User: The target is a bacterial branched-chain-amino-acid transaminase, and the binder is a 66-residue minibinder.

Target sequence: MHKAENLKEKPDQNQLGFGKHFTDHMLTMRWNKEHGWHDAEIRPYGNFSLDPAAMVLHYSQEIFEGLKAYRGADDSVLLFRPMDNLNRFNDSAVRMCMPRIPTEKVLQAMKGLIYLDREWIPQTEGAALYIRPAMIASEAALGVRPANEYLFFIICSPVGAYYAEGFSPTKIYVEDEYVRAVPGGW

Starting binder: REFSIEELEELAEFAIRRSGPKRLLDKGGKYEFILIFEDDGKVYALEFIYDSKKDRVYILSIEELN

This is the structural model for those sequences.
């Protein structure tokens, strides 16, 4: 775990919007055929370095999910059905011929990440911390085939409630009892 | 330290009342949650099920996070 030395300034909780702000840390993990999943790391939020020939940039080999964390009592954190979202992520991986992530290990790392960044969880009613797991084909090659290298990551974004600027109708995912049916994890 | 089942149930019940997606819970059913909290400088993750029809929690596990 590598903690950020310089924390970002938290945004105004009444102006969070949707997908505009990102927390101080992220989870990254890599895959190749020789080692499987390896180099899982919680580290400061930062850019990736990608070869221009990375397969995701040419063939859109990517999947993602979305789930939310809520502020509990005091400094506690409440996750709603996180394994359901991780299992759905793996269903998508199978459909895209990508490697499945190790859900128990990823859940453990995700708990650590969210707790580390817990001050980013909005306190305003209805707001939440949006958690975005994603995987991309990172092999540098021009060819339509399953990649030999993948990058998995989790980033987090504080999102507003009904009052946040740019927030679309919350009916799509706040009122949905079940979020499994939509790619993108609303 | 060790937590009694009663302590864990109280923590889970308080968390449900204070937060969470209330509208989803009102539709009835059993919902899985993970509560991450700090006690005496240590961080724990409590996994539980909330049965909204019976308004009861069922503790599944607790672990210390590192």
């Amino acid at each position: 775990m590598h903690k950020a030395e310089n924390l970002k300034e938290k945004p105004d909780q009444n102006q969070l919007g949707f997908g505009k702000h990102f927390t101080d840390h992220m989870l990254t993990m890599r895959w190749n055929k020789e080692h499987g999943w390896h180099d899982a790391e919680i580290r400061p939020y930062g850019n990736f370095s990608l070869d221009p020939a990375a397969m995701v940039l040419h063939y859109s080999q990517e999947i993602f999910e979305g789930l939310k964390a809520y502020r509990g009592a005091d400094d506690s954190v409440l996750l709603f059905r996180p394994m359901d979202n991780l299992n759905r992520f793996n269903d998508s991986a199978v459909r895209m011929c990508m490697p499945r992530i190790p859900t128990e290990k990823v859940l453990q790392a995700m708990k650590g990440l969210i707790y580390l960044d817990r001050e980013w969880i909005p306190q305003t009613e209805g707001a939440a911390l949006y958690i975005r797991p994603a995987m991309i084909a990172s092999e540098a090659a021009l060819g339509v085939r399953p990649a030999n290298e993948y990058l998995f990551f989790i980033i987090c974004s504080p999102v507003g409630a009904y009052y946040a600027e740019g927030f679309s109708p919350t009916k799509i995912y706040v009122e949905d009892e079940y979020v499994r049916a939509v790619p993108g994890g609303w | 330290r060790e937590f009694s089942i009663e302590e864990l149930e109280e923590l889970a019940e308080f968390a449900i009342r204070r937060s969470g997606p209330k509208r989803l819970l009102d539709k009835g059913g059993k919902y899985e949650f993970i509560l991450i909290f700090e006690d005496d400088g240590k961080v724990y993750a409590l996994e539980f099920i909330y049965d909204s029809k019976k308004d009861r929690v069922y503790i599944l596990s607790i672990e210390e996070l590192n």

Where do they meet?

Model: The site spans target residues Y70 to P82 and the helix bearing K111 and Y115. The binder's first strand pairs with the backbone of V77, L79 and R81. Residues numbered 70 or higher here are the target's; lower ones are the binder's. All structures and binding effects are computed rather than measured.

User: The start is our template, the best design so far. V43 touches Y115, and E63 forms a salt bridge with K111. Would V43N/E63K change binding?

Model: Yes, it is predicted to be far weaker, with no reliable placement. A polar group beside the tyrosine ring and a positive charge facing K111 could both contribute.

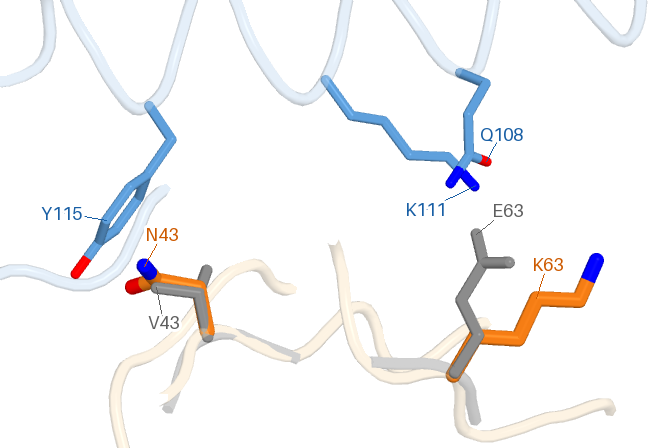
E63K and V43N overlaid on the template's pose near Q108, K111 and Y115, with old side chains gray, new ones orange and target residues blue. In every panel, a dashed line is a polar contact in that particular model; the text counts only contacts that most of the models share.

User: P21 touches Y70 and F80, and L24 touches F80. Is P21V/L24M likely to be stickier?

Model: Yes, much stickier in the prediction, and it becomes the template. The binder shifts: V21 meets Y70 and L78, M24 meets Y70, R23 gains a salt bridge with E125, and I36 reaches V77. The loop probably fits this hydrophobic patch better.

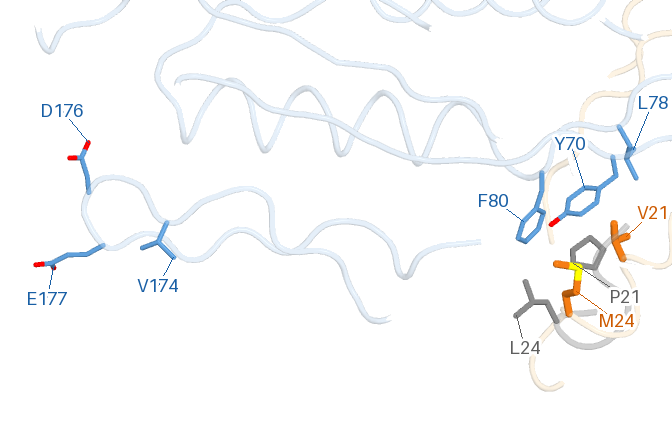
P21V and L24M with Y70, L78 and F80.

User: S19 grazes Y70, R71, G72 and L78, while E63 bonds with Q108 and K111. Is S19M/E63H a help or a liability?

Model: A predicted liability. M19 fits more closely against the same neighbors, but H63 loses its partners, and the shifted binder gives up F14's contact with A73 and I36's with V77. Those losses seem to outweigh the gain.

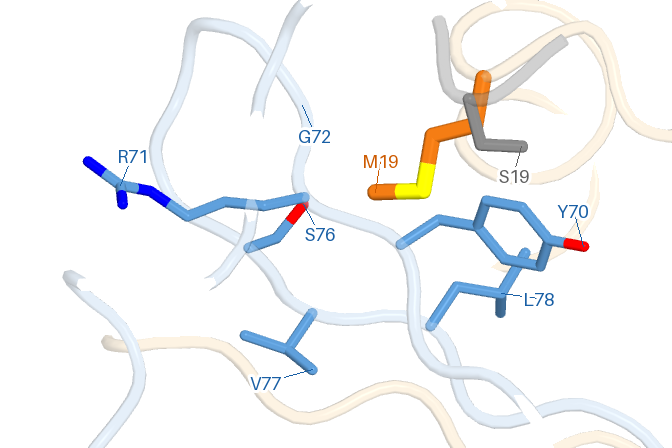
S19M with Y70, R71, G72 and L78.

User: F33 rests against L78 and F80, and E38 hydrogen-bonds to Y115. Is F33D/E38I an upgrade?

Model: No, a large predicted downgrade, without a dependable pose. Burying aspartate against hydrophobic residues is probably costly, and isoleucine cannot make that hydrogen bond.

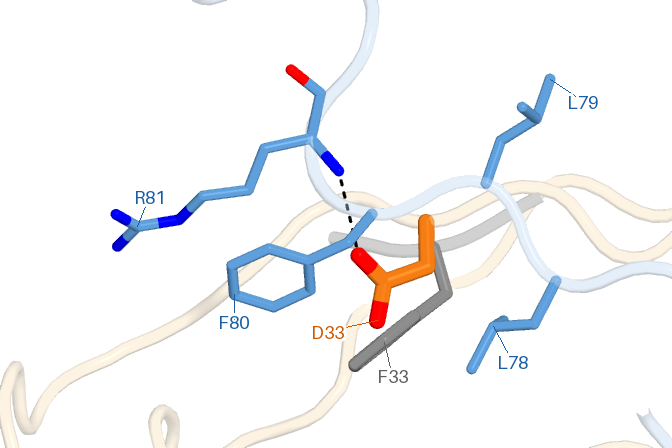
F33D with L78, L79, F80 and R81.

User: R18 touches A73, R23 pairs with E125, M24 touches Y70, and L35 touches L78. Would R18W/R23M/M24Q/L35D bind differently?

Model: Yes, far more weakly by prediction, and its position is uncertain. A charge beside L78 is a plausible cause, though any of the substitutions may contribute.

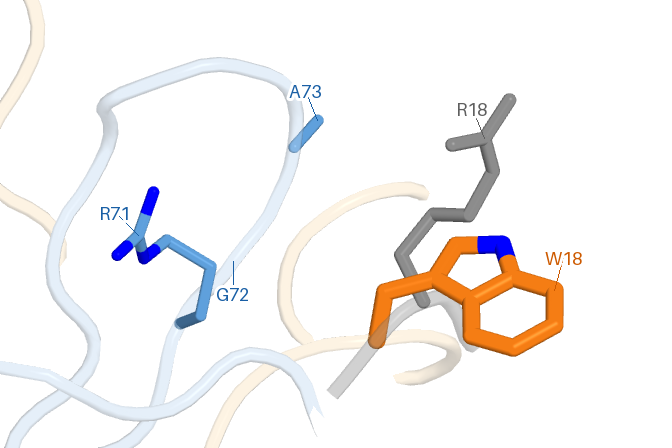
R18W overlaid on the template's pose near R71, G72 and A73.

User: R23 pairs with E125, E38 and V43 contact Y115, and A45 skims K111. Is R23P/E38K/V43I/A45S likely to be stickier?

Model: No, predicted binding is about the same, so the template stays. The pose shifts, P23 loses E125 and K38 only brushes Y115, while I43 keeps Y115 and S45 hydrogen-bonds to K111. Gains may offset losses, or the lost bonds may matter little.

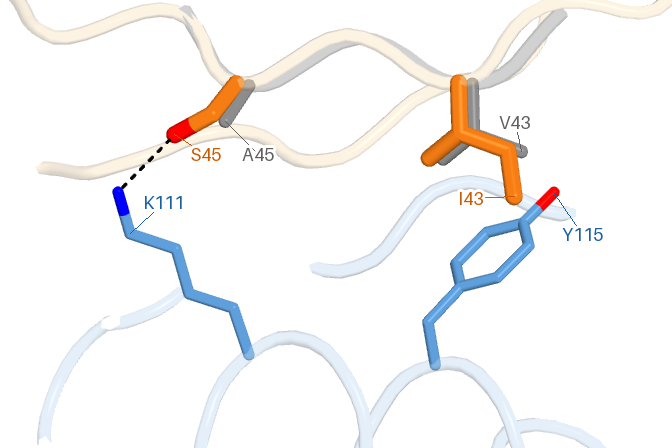
A45S and V43I with K111 and Y115.

User: I16 grazes L78, R18 touches A73, L25 touches F80, and E32 pairs with R81's backbone. Does I16D/R18M/L25M/E32I help or hurt?

Model: It is predicted to hurt badly, leaving no trustworthy pose. Aspartate again lands near L78, a possible but unisolated cause.

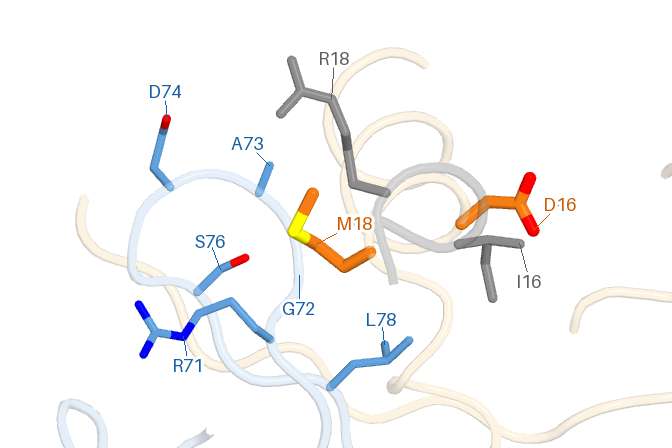
R18M and I16D overlaid on the template's pose near R71, G72, A73 and L78.

User: M24 touches Y70. I34 pairs with L79's backbone and touches P82, L107 and K111. Is M24L/I34L an upgrade?

Model: No, a sideways move in the prediction, and it is not kept. L24 touches Y70 and I172; L34 keeps the backbone bond and touches L79, P82 and K111. The pose shifts and I36 loses V77, but similar hydrophobic side chains appear tolerated.

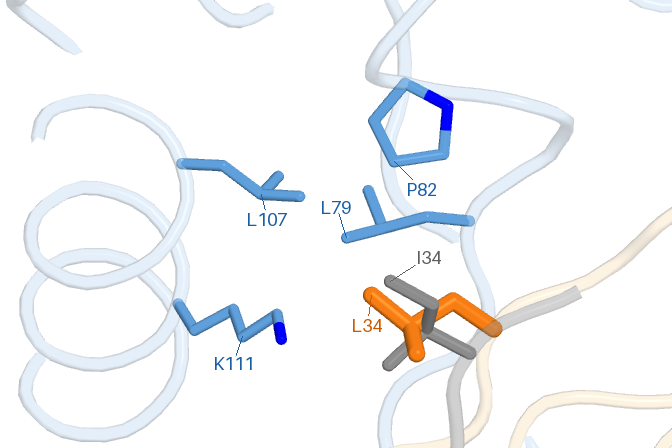
I34L with L79, P82, L107 and K111.

User: S4 has no lasting target contact, and V21 touches Y70 and L78. Would S4T/V21P alter binding?

Model: Yes, the model has it much weaker. P21 returns to Y70 and F80, and the binder moves. M24 loses Y70, R18 loses A73, and R23 trades E125 for E165, while K22 picks up E125. Since position 4 stays off the interface, proline is the likelier cause.

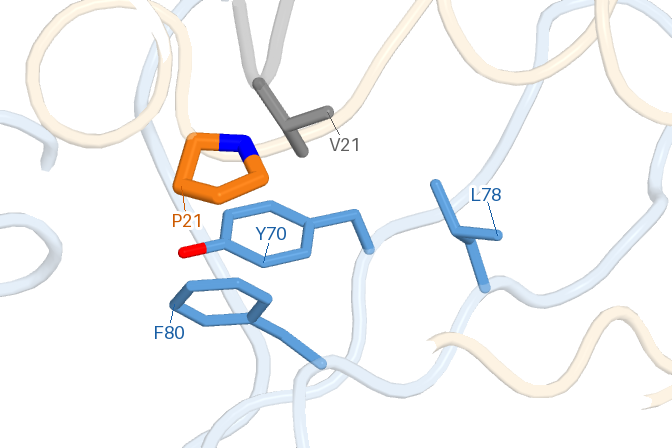
V21P with Y70, L78 and F80.

User: R18 touches A73, K30 makes no stable contact, V43 touches Y115, and A45 skims K111. Is R18Y/K30E/V43I/A45D likely to be stickier?

Model: Yes, it is predicted to be stickier and becomes the template. Y18 spreads across R71, G72 and A73, I43 keeps Y115, and E30 stays clear. D45 forms a salt bridge with K111 as E63's disappears, and I36 loses V77. The ring's broader contact and the new charge pair may both help, but neither is tested alone.

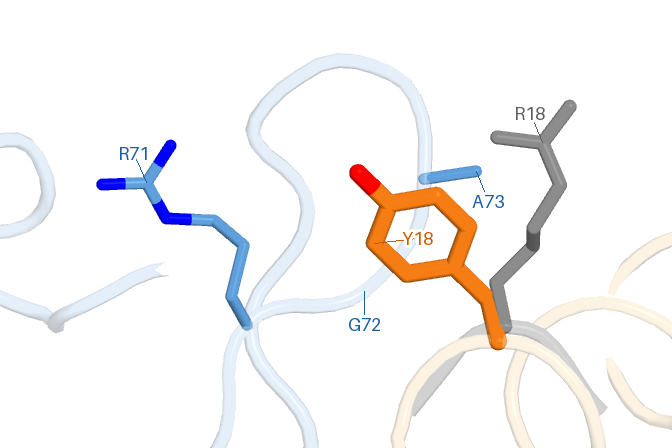
R18Y with R71, G72 and A73.

User: Neither L25 nor G28 holds a contact in this template. Does L25P/G28R improve binding, or is it a liability?

Model: It is a severe predicted liability, with no settled placement. The contacts do not explain it; adding proline and removing glycine may distort the loop.

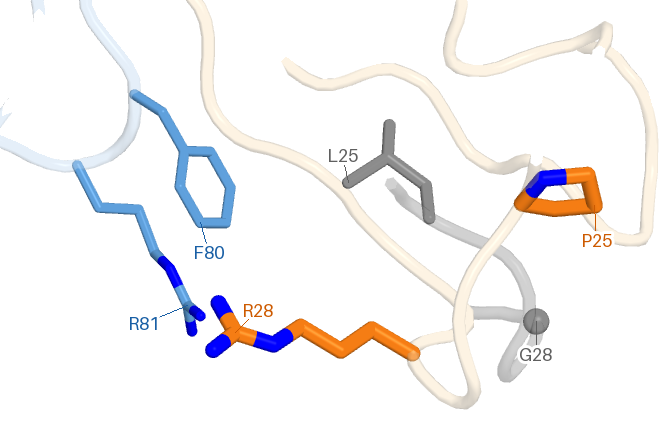
G28R and L25P overlaid on the template's pose near F80 and R81.

User: F33 touches L78 and F80, while I34 bonds to L79 and touches P82 and K111. Is F33Y/I34L an upgrade?

Model: No, a steep predicted downgrade. Both keep their partners and L34 adds L79 and L107 packing, but the pose shifts and Y31 replaces E32 against R81. I34L was tolerated in an earlier design, so the tyrosine hydroxyl may suit this patch poorly.

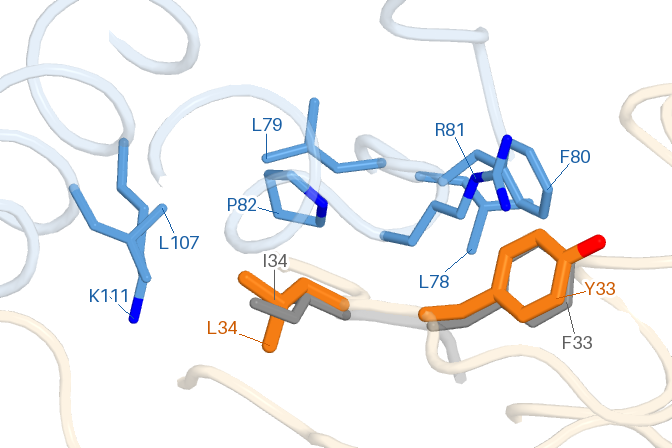
I34L and F33Y with L78, L79, F80, P82, L107 and K111.

User: F33 lies against L78 and F80, and K42 has no regular partner. Would F33A/K42V bind differently?

Model: No, essentially the same by prediction, and the template stands. A33 keeps only F80, V42 stays clear, and L35 moves from L78 to S76. The aromatic ring appears dispensable here.

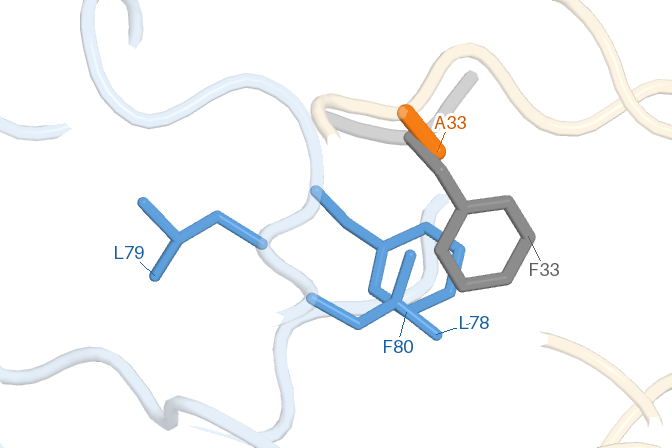
F33A with L78, L79 and F80, the template overlaid on the new pose.

User: Y18 covers R71 to A73, and S19 grazes Y70, R71 and L78. I36 bonds to V77's backbone and touches K111 and Y115; F37 skims S76 and Y115. Is Y18V/S19T/I36Q/F37A likely to be stickier?

Model: No, far less sticky in the model, which cannot place it reliably. Removing two rings and making position 36 polar could weaken both the interface and the fold.

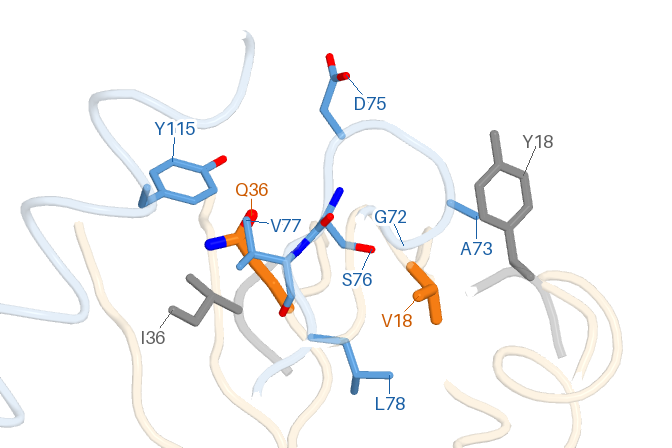
I36Q and Y18V overlaid on the template's pose near G72, A73, V77 and Y115.

User: Y18 covers R71 to A73, L25 lacks a partner, F33 touches L78 and F80, and I43 touches Y115. Does Y18M/L25Y/F33L/I43R help or hurt?

Model: It hurts greatly in the prediction. Y25 hydrogen-bonds to Y70 and touches F80, and L33 and R43 keep their neighbors, but M18 only brushes its patch and L65 loses K111. Reduced coverage at 18 and a positive charge near K111 are plausible causes.

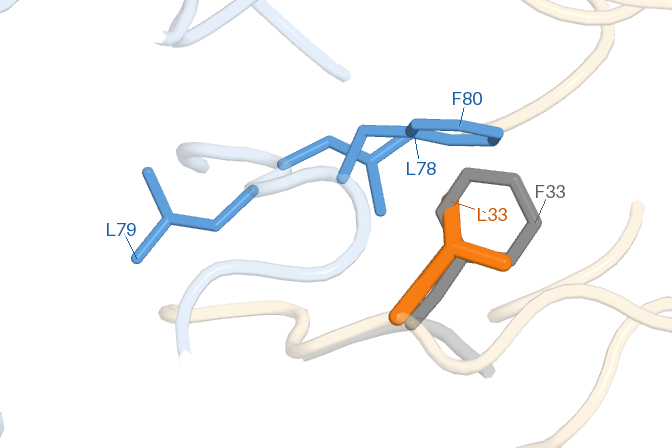
F33L with L78, L79 and F80.

User: R23 pairs with E125, F33 touches L78 and F80, L35 touches L78, and E38 bonds to Y115. Is R23V/F33A/L35F/E38N an upgrade?

Model: No, a major predicted downgrade. V23 loses E125, A33 keeps only F80, N38 grazes Y115, and F35 spreads over S76, V77 and L78. The binder shifts, pulling V21 off L78 and L65 off K111. Earlier designs tolerate changes at the other positions, so bulk at 35 is the leading suspect.

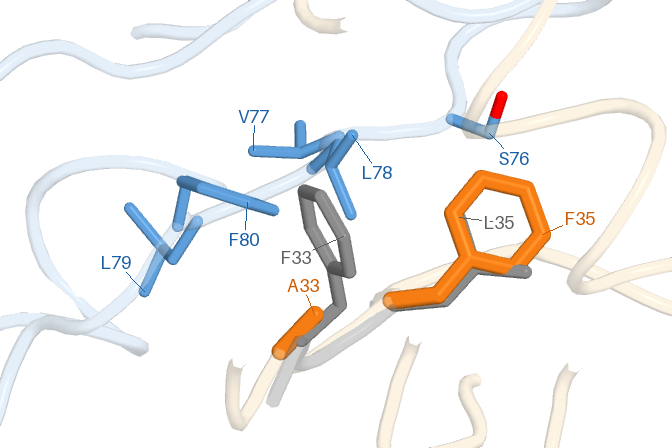
F33A and L35F with S76, V77, L78, L79 and F80.

User: Which design is best overall?

Model: The one carrying R18Y/P21V/L24M/K30E/V43I/A45D, predicted to bind far better than the start, with a confidently modelled interface.

Final binder: REFSIEELEELAEFAIRYSGVKRMLDKGGEYEFILIFEDDGKIYDLEFIYDSKKDRVYILSIEELN

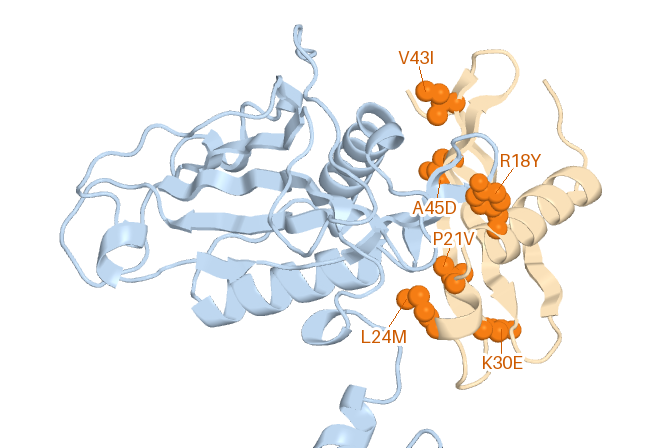
The whole final complex, with the target pale blue, the binder pale orange and the side chains that differ from the start as orange spheres.

User: What does this target want from a binder?

Model: The predictions favor a strand pairing with R81, L79 and V77 through positions 32, 34 and 36, with aliphatic side chains at 34, 35 and 36. They favor valine at 21 and methionine or leucine at 24 against Y70, and tyrosine at 18 over R71 to A73. Along the target helix, they favor valine or isoleucine at 43 beside Y115, and an acid at 45 or 63 facing K111. Phenylalanine or alanine serves at 33.

They disfavor acids near L78 and F80, positive charges near K111, proline at 21 or 25, tyrosine at 33 and extra bulk at 35. These preferences are inferences, since every design changes several residues together.